How does a protein grip a surface made mostly of loops and crowded with charge? This site, on a TIGR01244 family phosphatase from Aurantiacibacter (possibly one domain of it), combines an acidic loop, two arginines and an exposed methionine. A binder has to displace water from charged groups and offer them something in return. Ours is a nanobody, numbered sequentially and not by an antibody scheme.

Target sequence: MEPTKLSETLSVAGQVTAEEVEQLAEAGFKSIICNRPDDEEPGQPDFADIAAAAQAQGMEVRHIPVDAMHPVEMQKDEFARALAEMPAPVLAYCRTGNRCTMLHHAVSG

Starting nanobody: QVKLEESGGGSVQAGGSLRLSCAASGHTSGIEGVGWFRQVPGKEREGVARIFIRKGSTWYADSVRDRFTISQDNAKNTVYLQMNSLKLEDTAIYYCTLLGFNGPLDLIVPLVWGQGTQVTVSS

Modelled complex:
């Protein structure tokens, strides 16, 4: 997968795999935020598996899902706090990166 | 044309139980889940519970965790919300909704809303 840089400290991407987490660590990312709820689609990696892979690489990881029950406006303050607290650079991911981008715009506005 | 038929609302004393039903007809592809929302007059509509149809994965708001259970009966194309140990603050209009991907947003959103059913909890 190819991250898209949105700021000095934040890049976004679509769904990552546990193997790709190692590549993110090698690229210098220190933190991962998942903006996707579990079980949206068949074959979707569980957040727990991504989190385990991130922790094995010494990365911090948080789950801040955006979905029908948790729209962007509800999640934006937690996302902003995560970006302020977690070691940079941060990779945020969801299904395609669009939810992460919407969150970035909501906190940057 | 998709139609949602909600039932099971009504009045109950605190500590009691109700079971809400949401029966869907005419809907087919693109639905990933079913959700329940509730609204107290003068407040924003809030999510209560949802179930993703394929895996049966559930989510509950903290205010209802361990008291409410969402379940599905695939043979009847119906989703239920079992509400136990009801409290005064559970009084609201309850809406079921069909959840699916919005193509441009690439986000699961409510696509179809029921008309709502009143739940009233009294002391």
């Amino acid at each position: 997968m190819e991250p898209t840089k949105l700021s000095e400290t934040l890049s976004v991407a679509g769904q990552v795999t546990a193997e790709e987490v190692e590549q993110l660590a090698e690229a210098g990312f220190k933190s991962i935020i998942c903006n996707r709820p579990d079980d949206e689609e068949p074959g979707q990696p569980d957040f727990a598996d991504i989190a385990a892979a991130a922790q094995a690489q010494g990365m911090e990881v948080r789950h801040i899902p955006v979905d029908a029950m948790h729209p962007v406006e509800m999640q934006k303050d937690e996302f902003a706090r995560a970006l302020a607290e977690m070691p940079a650079p941060v990779l945020a991911y969801c299904r395609t990166g669009n939810r992460c981008t919407m969150l970035h715009h909501a906190v940057s506005g | 044309q998709v139609k949602l038929e909600e039932s099971g609302g009504g009045s109950v004393q605190a500590g009691g139980s109700l079971r809400l039903s949401c029966a869907a007809s005419g809907h087919t592809s693109g639905i990933e889940g079913v959700g329940w929302f509730r609204q107290v007059p003068g407040k924003e509509r809030e999510g209560v519970a949802r179930i993703f149809i394929r895996k049966g994965s559930t989510w509950y708001a903290d205010s209802v965790r361990d008291r409410f259970t969402i379940s599905q009966d695939n043979a009847k194309n119906t989703v239920y919300l079992q509400m136990n140990s009801l409290k005064l603050e559970d009084t609201a209009i309850y809406y079921c909704t069909l959840l699916g991907f919005n193509g441009p947003l690439d986000l699961i959103v409510p696509l179809v809303w029921g008309q709502g059913t009143q739940v009233t909890v009294s002391s």

At the start, the binder's CDR2 lies along the target's D39, E40 and P42. Binder F37, R50 and W59 surround target M69, while CDR3 reaches target A68, R95 and R99.

All structures and binding changes here are computed by a structure prediction model, not measured. Each mutant is built from the reference, the best design so far, and compared with it.

## Tyrosine at 54

Is R54Y a neutral change for predicted binding? Yes, it is about neutral. The binder's arginine rests against target P42, and the tyrosine touches both P42 and E41. Binder D106 also gains a hydrogen bond to the backbone of target T96. The arginine forms no salt bridge, which may be why its charge is dispensable. The reference stays as it is.

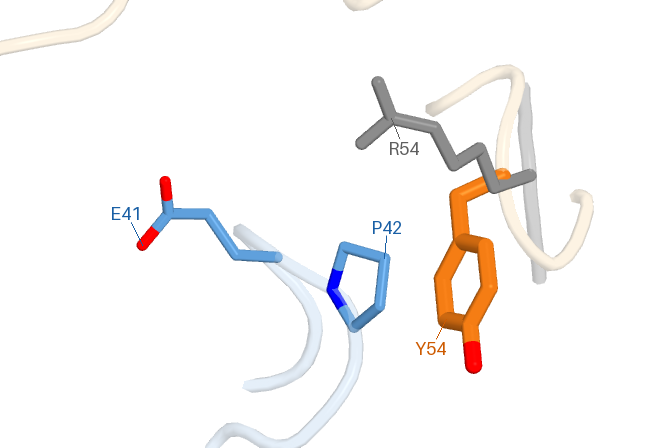
R54Y beside target E41 and P42, with the old side chain gray, the new one orange and target residues blue. Dashes in these pictures mark polar contacts in a single prediction; only those that persist from model to model count as bonds in the text.

## Positions 52 and 106

Does F52R/D106G compromise predicted binding? Yes, severely. In the reference, binder F52 lies against target D39 and E40, while binder D106 forms a salt bridge with target R95 and hydrogen bonds with T96 and R99. The model cannot place the mutant reliably. Glycine has no carboxylate to offer R95, a plausible cause, but the two mutations cannot be separated.

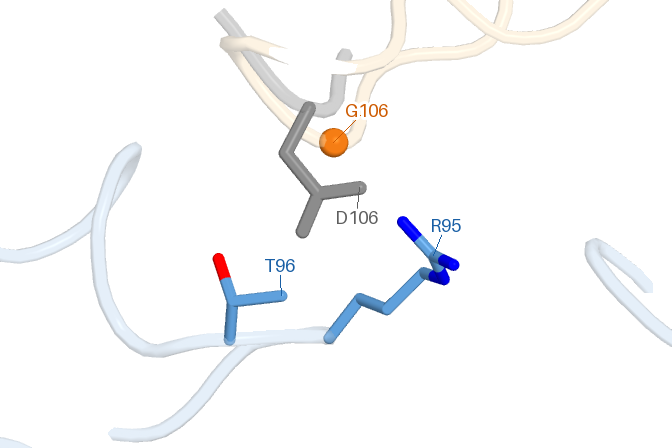
D106G with target R95 and T96.

## Positions 52, 55 and 101

Can F52L/K55D/F101Y out-bind the reference in the model? No, it falls far short, and its placement is uncertain. K55D puts a negative charge where lysine paired with target D39, inviting repulsion. F52L removes a ring from the acidic loop, and F101Y adds a hydroxyl to one already touching target E40, E41 and R95. Any of these could contribute.

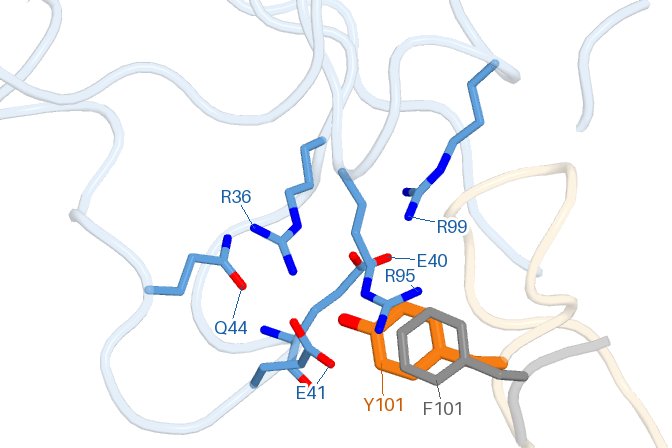
F101Y laid onto the earlier design's pose, among target R36, E40, E41, Q44, R95 and R99.

## Positions 55 and 105

Briefly: K55R/L105Y and predicted binding? The pair impairs it. Arginine keeps the charge that pairs with target D39, and binder L105 bonds to target N98 through its backbone, which tyrosine also has. With no dependable model of the complex, these contacts leave the loss unexplained.

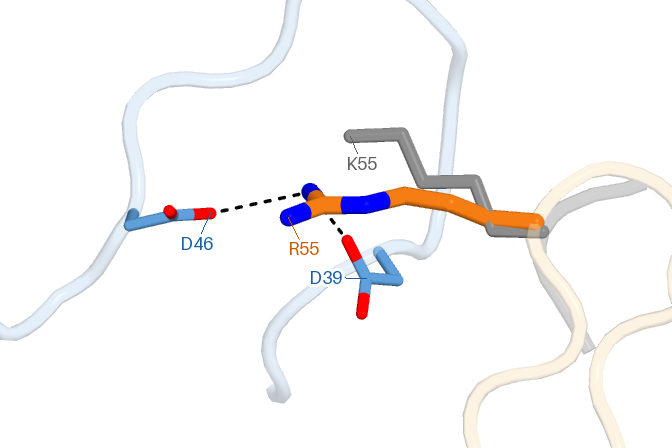
K55R near target D39 and D46.

## Isoleucine at 54

Is R54I neutral as far as computed binding goes? No, it is detrimental, and the binder's position becomes uncertain. Since tyrosine is tolerated here, lost charge is an unlikely explanation. A short, branched side chain may cover target P42 less well than arginine or tyrosine.

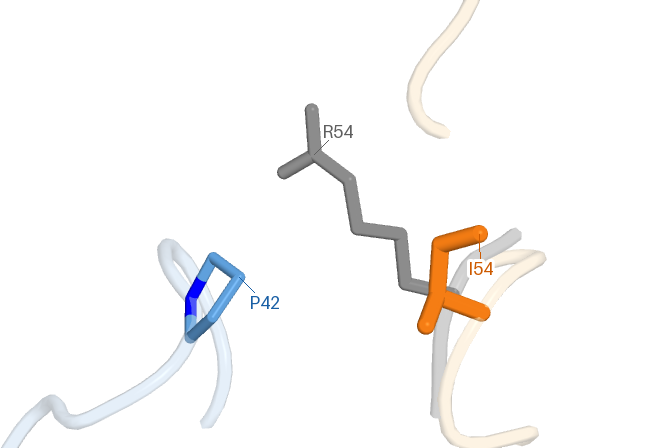
R54I next to target P42.

## Positions 54, 104 and 107

Does R54F/P104T/L107D compromise modelled binding? Yes, by a wide margin, with no trustworthy placement. Binder L107 normally sits against target V66, D67 and R99, so aspartate would trade a hydrophobic contact for a charge near D67. P104 only grazes target N98, though replacing it may loosen CDR3. With these alongside, phenylalanine at 54 cannot be judged.

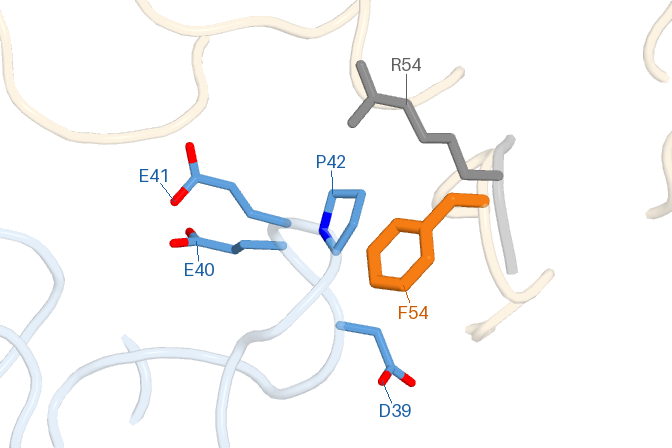
R54F with target D39, E40, E41 and P42.

## Glutamate at 35

Is G35E predicted to out-bind the reference? No, it falls well short. Binder G35 sits at the edge of contact with target M69, and the mutant has no well-defined binding position. Glutamate probably brings bulk and charge into space the methionine needs.

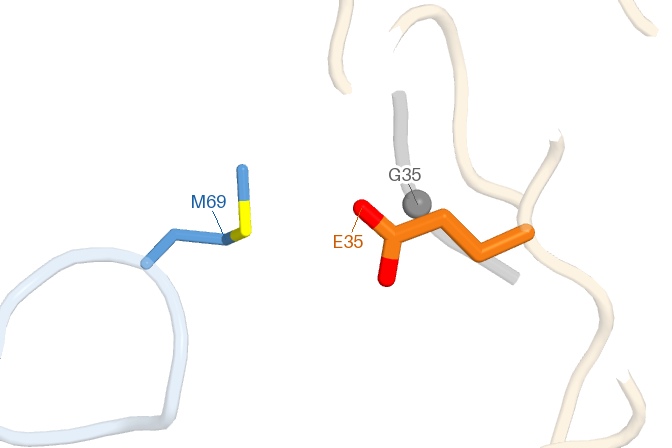
G35E beside target M69.

## Tryptophan at 52

Briefly: F52W and computed binding? It impairs it. The original phenylalanine fits against target D39 and E40, whereas the tryptophan mutant cannot be placed with confidence. The larger double ring may be too much for this space.

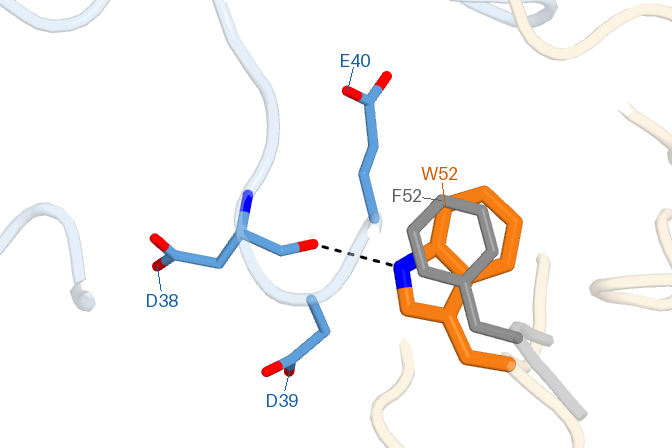
F52W near target D38, D39 and E40.

## Tyrosine at 52

Is F52Y a neutral change in the predictions? No, it is beneficial, and the mutant becomes the reference. The ring keeps its contact with target D39 but loses E40, so the contacts do not explain the gain. A hydroxyl on the same ring may suit these polar surroundings, although no new hydrogen bond appears.

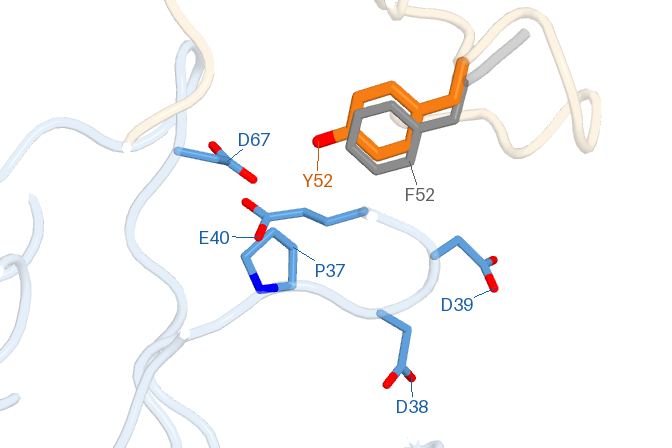
F52Y among target P37, D38, D39, E40 and D67.

## Positions 55, 59 and 107

Does K55N/W59L/L107R compromise predicted binding? Yes, heavily, and the model settles on no clear arrangement. Asparagine cannot keep the salt bridge to target D39, leucine offers less surface to target M69 and H70, and arginine brings a positive charge toward target R99. Their separate effects are unknown.

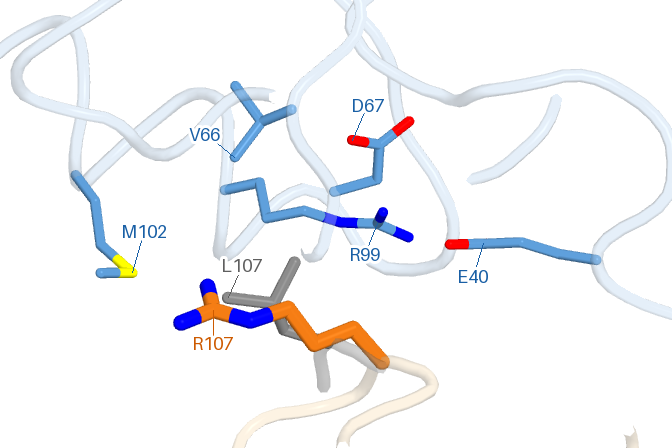
L107R with target E40, V66, D67, R99 and M102.

## Valine at 108

Can I108V out-bind the reference in the model? No, it falls far below it. Binder I108 touches target E40 and forms a backbone-to-backbone hydrogen bond with target A68. Valine is just one carbon smaller and could in principle keep that bond, yet the complex becomes uncertain. The contacts do not account for so large a loss.

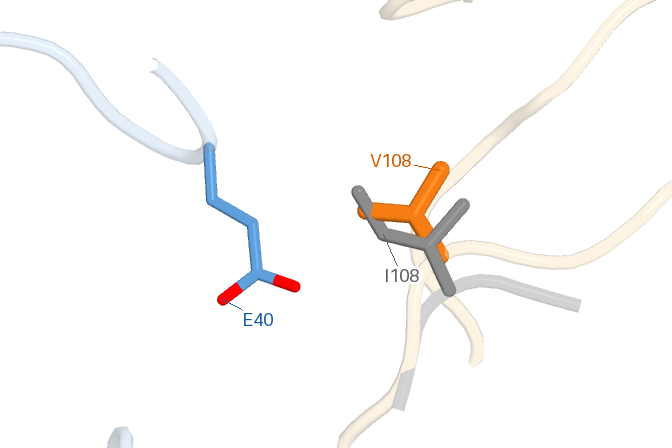
I108V beside target E40.

## Positions 54, 107 and 108

Briefly: R54Y/L107I/I108E and predicted binding? The combination improves it, and all three mutations enter the reference. Binder Y54 still covers target P42, and I107 keeps target V66 and R99 while leaving D67. E108 loses the contact with target E40, lies against D67 and A68, keeps the backbone bond to A68 and adds a side-chain hydrogen bond to that residue's backbone.

The added bond may help offset two like-charge approaches, binder E108 near target D67 and binder E32 near target E41. No single mutation can take the credit.

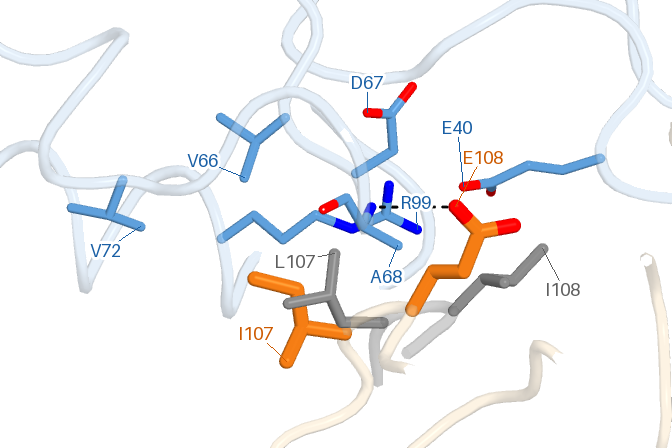
I108E and L107I among target E40, V66, D67, A68, V72 and R99.

## Arginine at 55

Is K55R on its own neutral for modelled binding? No, it is detrimental. Lysine forms a salt bridge with target D39, while arginine lies against D39 and bridges to both it and D46. The contacts look richer and do not explain the decline, so an extra salt bridge is no guarantee of a gain.

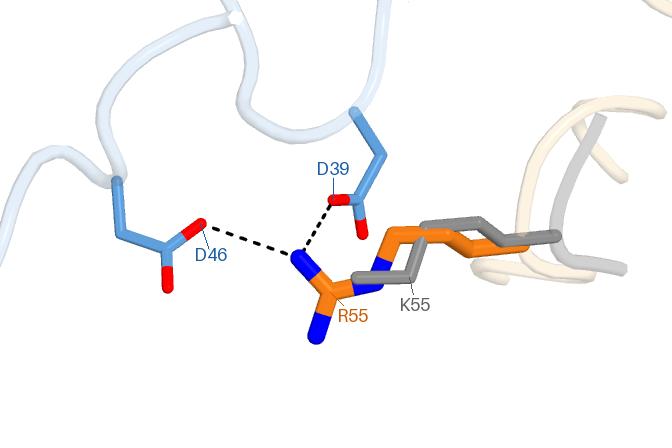
K55R with target D39 and D46.

## Positions 54, 106 and 110

Does Y54V/D106N/P110I compromise computed binding? Yes, drastically, leaving no credible placement. Asparagine lacks the charge that binder D106 offers target R95. Valine puts another short, branched side chain by target P42, and P110I removes a CDR3 proline that only brushes target A68. The lost salt bridge is one suspect among several.

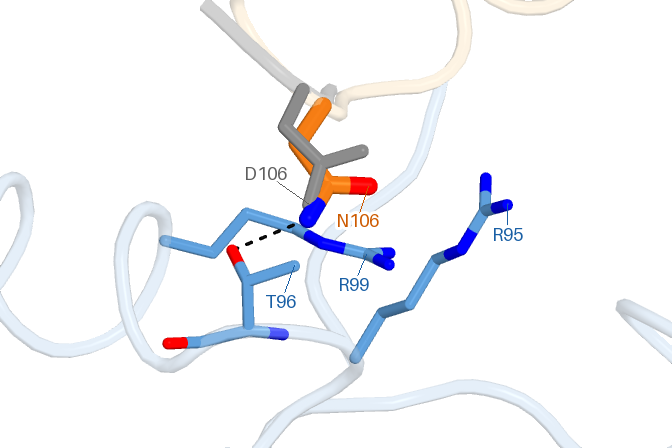
D106N near target R95, T96 and R99.

## Positions 32 and 55

Is E32I/K55R expected to out-bind the reference? Yes, by a large margin, and both mutations are carried forward. Binder E32 sat near the like charge of target E41, whereas isoleucine rests against E40. R55 again bridges to target D39 and D46. Binder Y52, Y54 and F101 gain contacts with target P37, D39 and E41, respectively.

Because K55R alone does worse on the same reference, E32I makes the difference. Removing the repulsion probably lets the acidic loop settle closer. Whether arginine helps once I32 is present is untested.

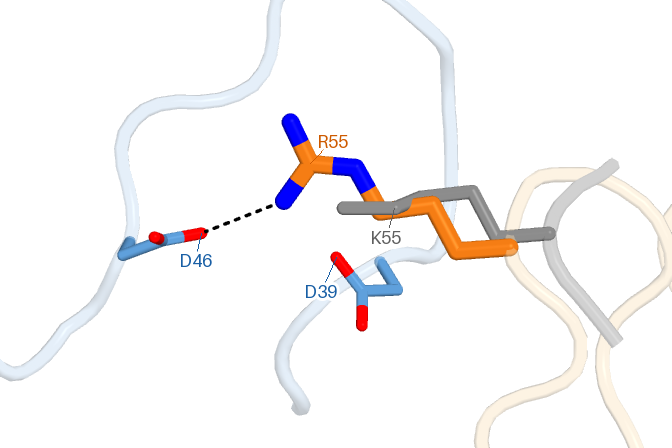
K55R alongside target D39 and D46.

## Lysine at 52

Briefly: Y52K and predicted binding? It impairs it greatly. Tyrosine spans target P37, D39 and E40. Lysine keeps only D39, adds a hydrogen bond to the backbone of target D38, and forms no salt bridge. Binder Y54 shifts from target D39 to E40, and F101 loses target E41. New polar contacts, including binder R50 pairing with target D67, fail to compensate. The ring's shape seems to matter more here than an opposite charge.

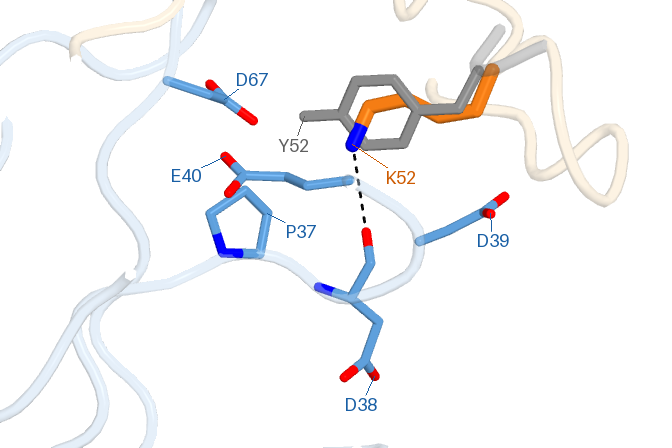
Y52K among target P37, D38, D39, E40 and D67.

## Glycine at 59

Is W59G a neutral change for predicted binding? No, it is beneficial, and it joins the reference. Tryptophan lies against target M69 and H70 and hydrogen-bonds to H70, while glycine scarcely reaches M69. However, binder R50 gains a salt bridge with target D67, and binder D62 a hydrogen bond to H70. Removing the bulky ring may make room for these pairings.

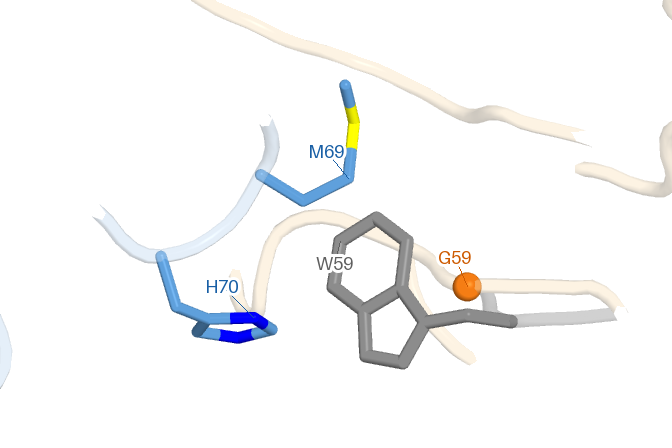
W59G beside target M69 and H70.

## What this target wants

The best design overall carries E32I/F52Y/R54Y/K55R/W59G/L107I/I108E. Its interface is modelled with confidence, and its predicted binding is far better than at the start.

Final nanobody: QVKLEESGGGSVQAGGSLRLSCAASGHTSGIIGVGWFRQVPGKEREGVARIYIYRGSTGYADSVRDRFTISQDNAKNTVYLQMNSLKLEDTAIYYCTLLGFNGPLDIEVPLVWGQGTQVTVSS

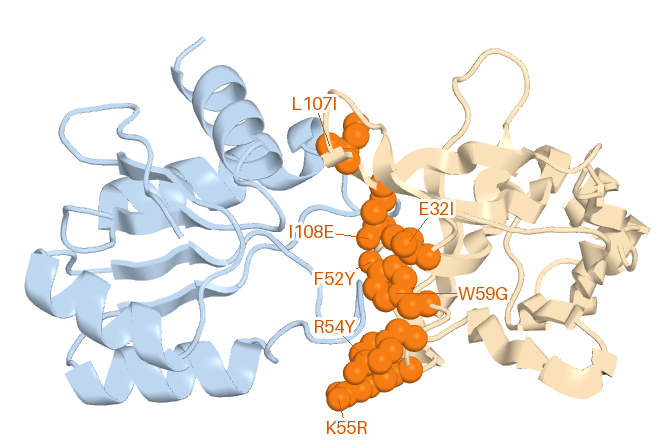
The final complex, with the target pale blue, the binder pale orange and side chains that differ from the start as orange spheres.

Along the target's acidic loop, the predictions favor tyrosine at binder position 52, ahead of phenylalanine, tryptophan or lysine. At 54, tyrosine or arginine suits target P42 better than isoleucine. At 32, isoleucine is preferred to a glutamate near target E41. Every retained design keeps a positive residue at 55 and S57 facing target D39, with F101 beside target E40 and R95.

In CDR3, the favored designs keep D106 paired with target R95 and leucine or isoleucine at 107 against target R99, although replacements for both appear only in combinations. Position 108 hydrogen-bonds to the backbone of target A68, with isoleucine or, alongside I107 and Y54, glutamate.

Around target M69, the predictions favor keeping binder F37 and R50 in contact and glycine at 35 and 59, with R50 also reaching target D67 and binder D62 reaching H70. They argue against glutamate at 35, valine at 108, and giving up the ring at 52 for a charge simply because the target's loop is acidic.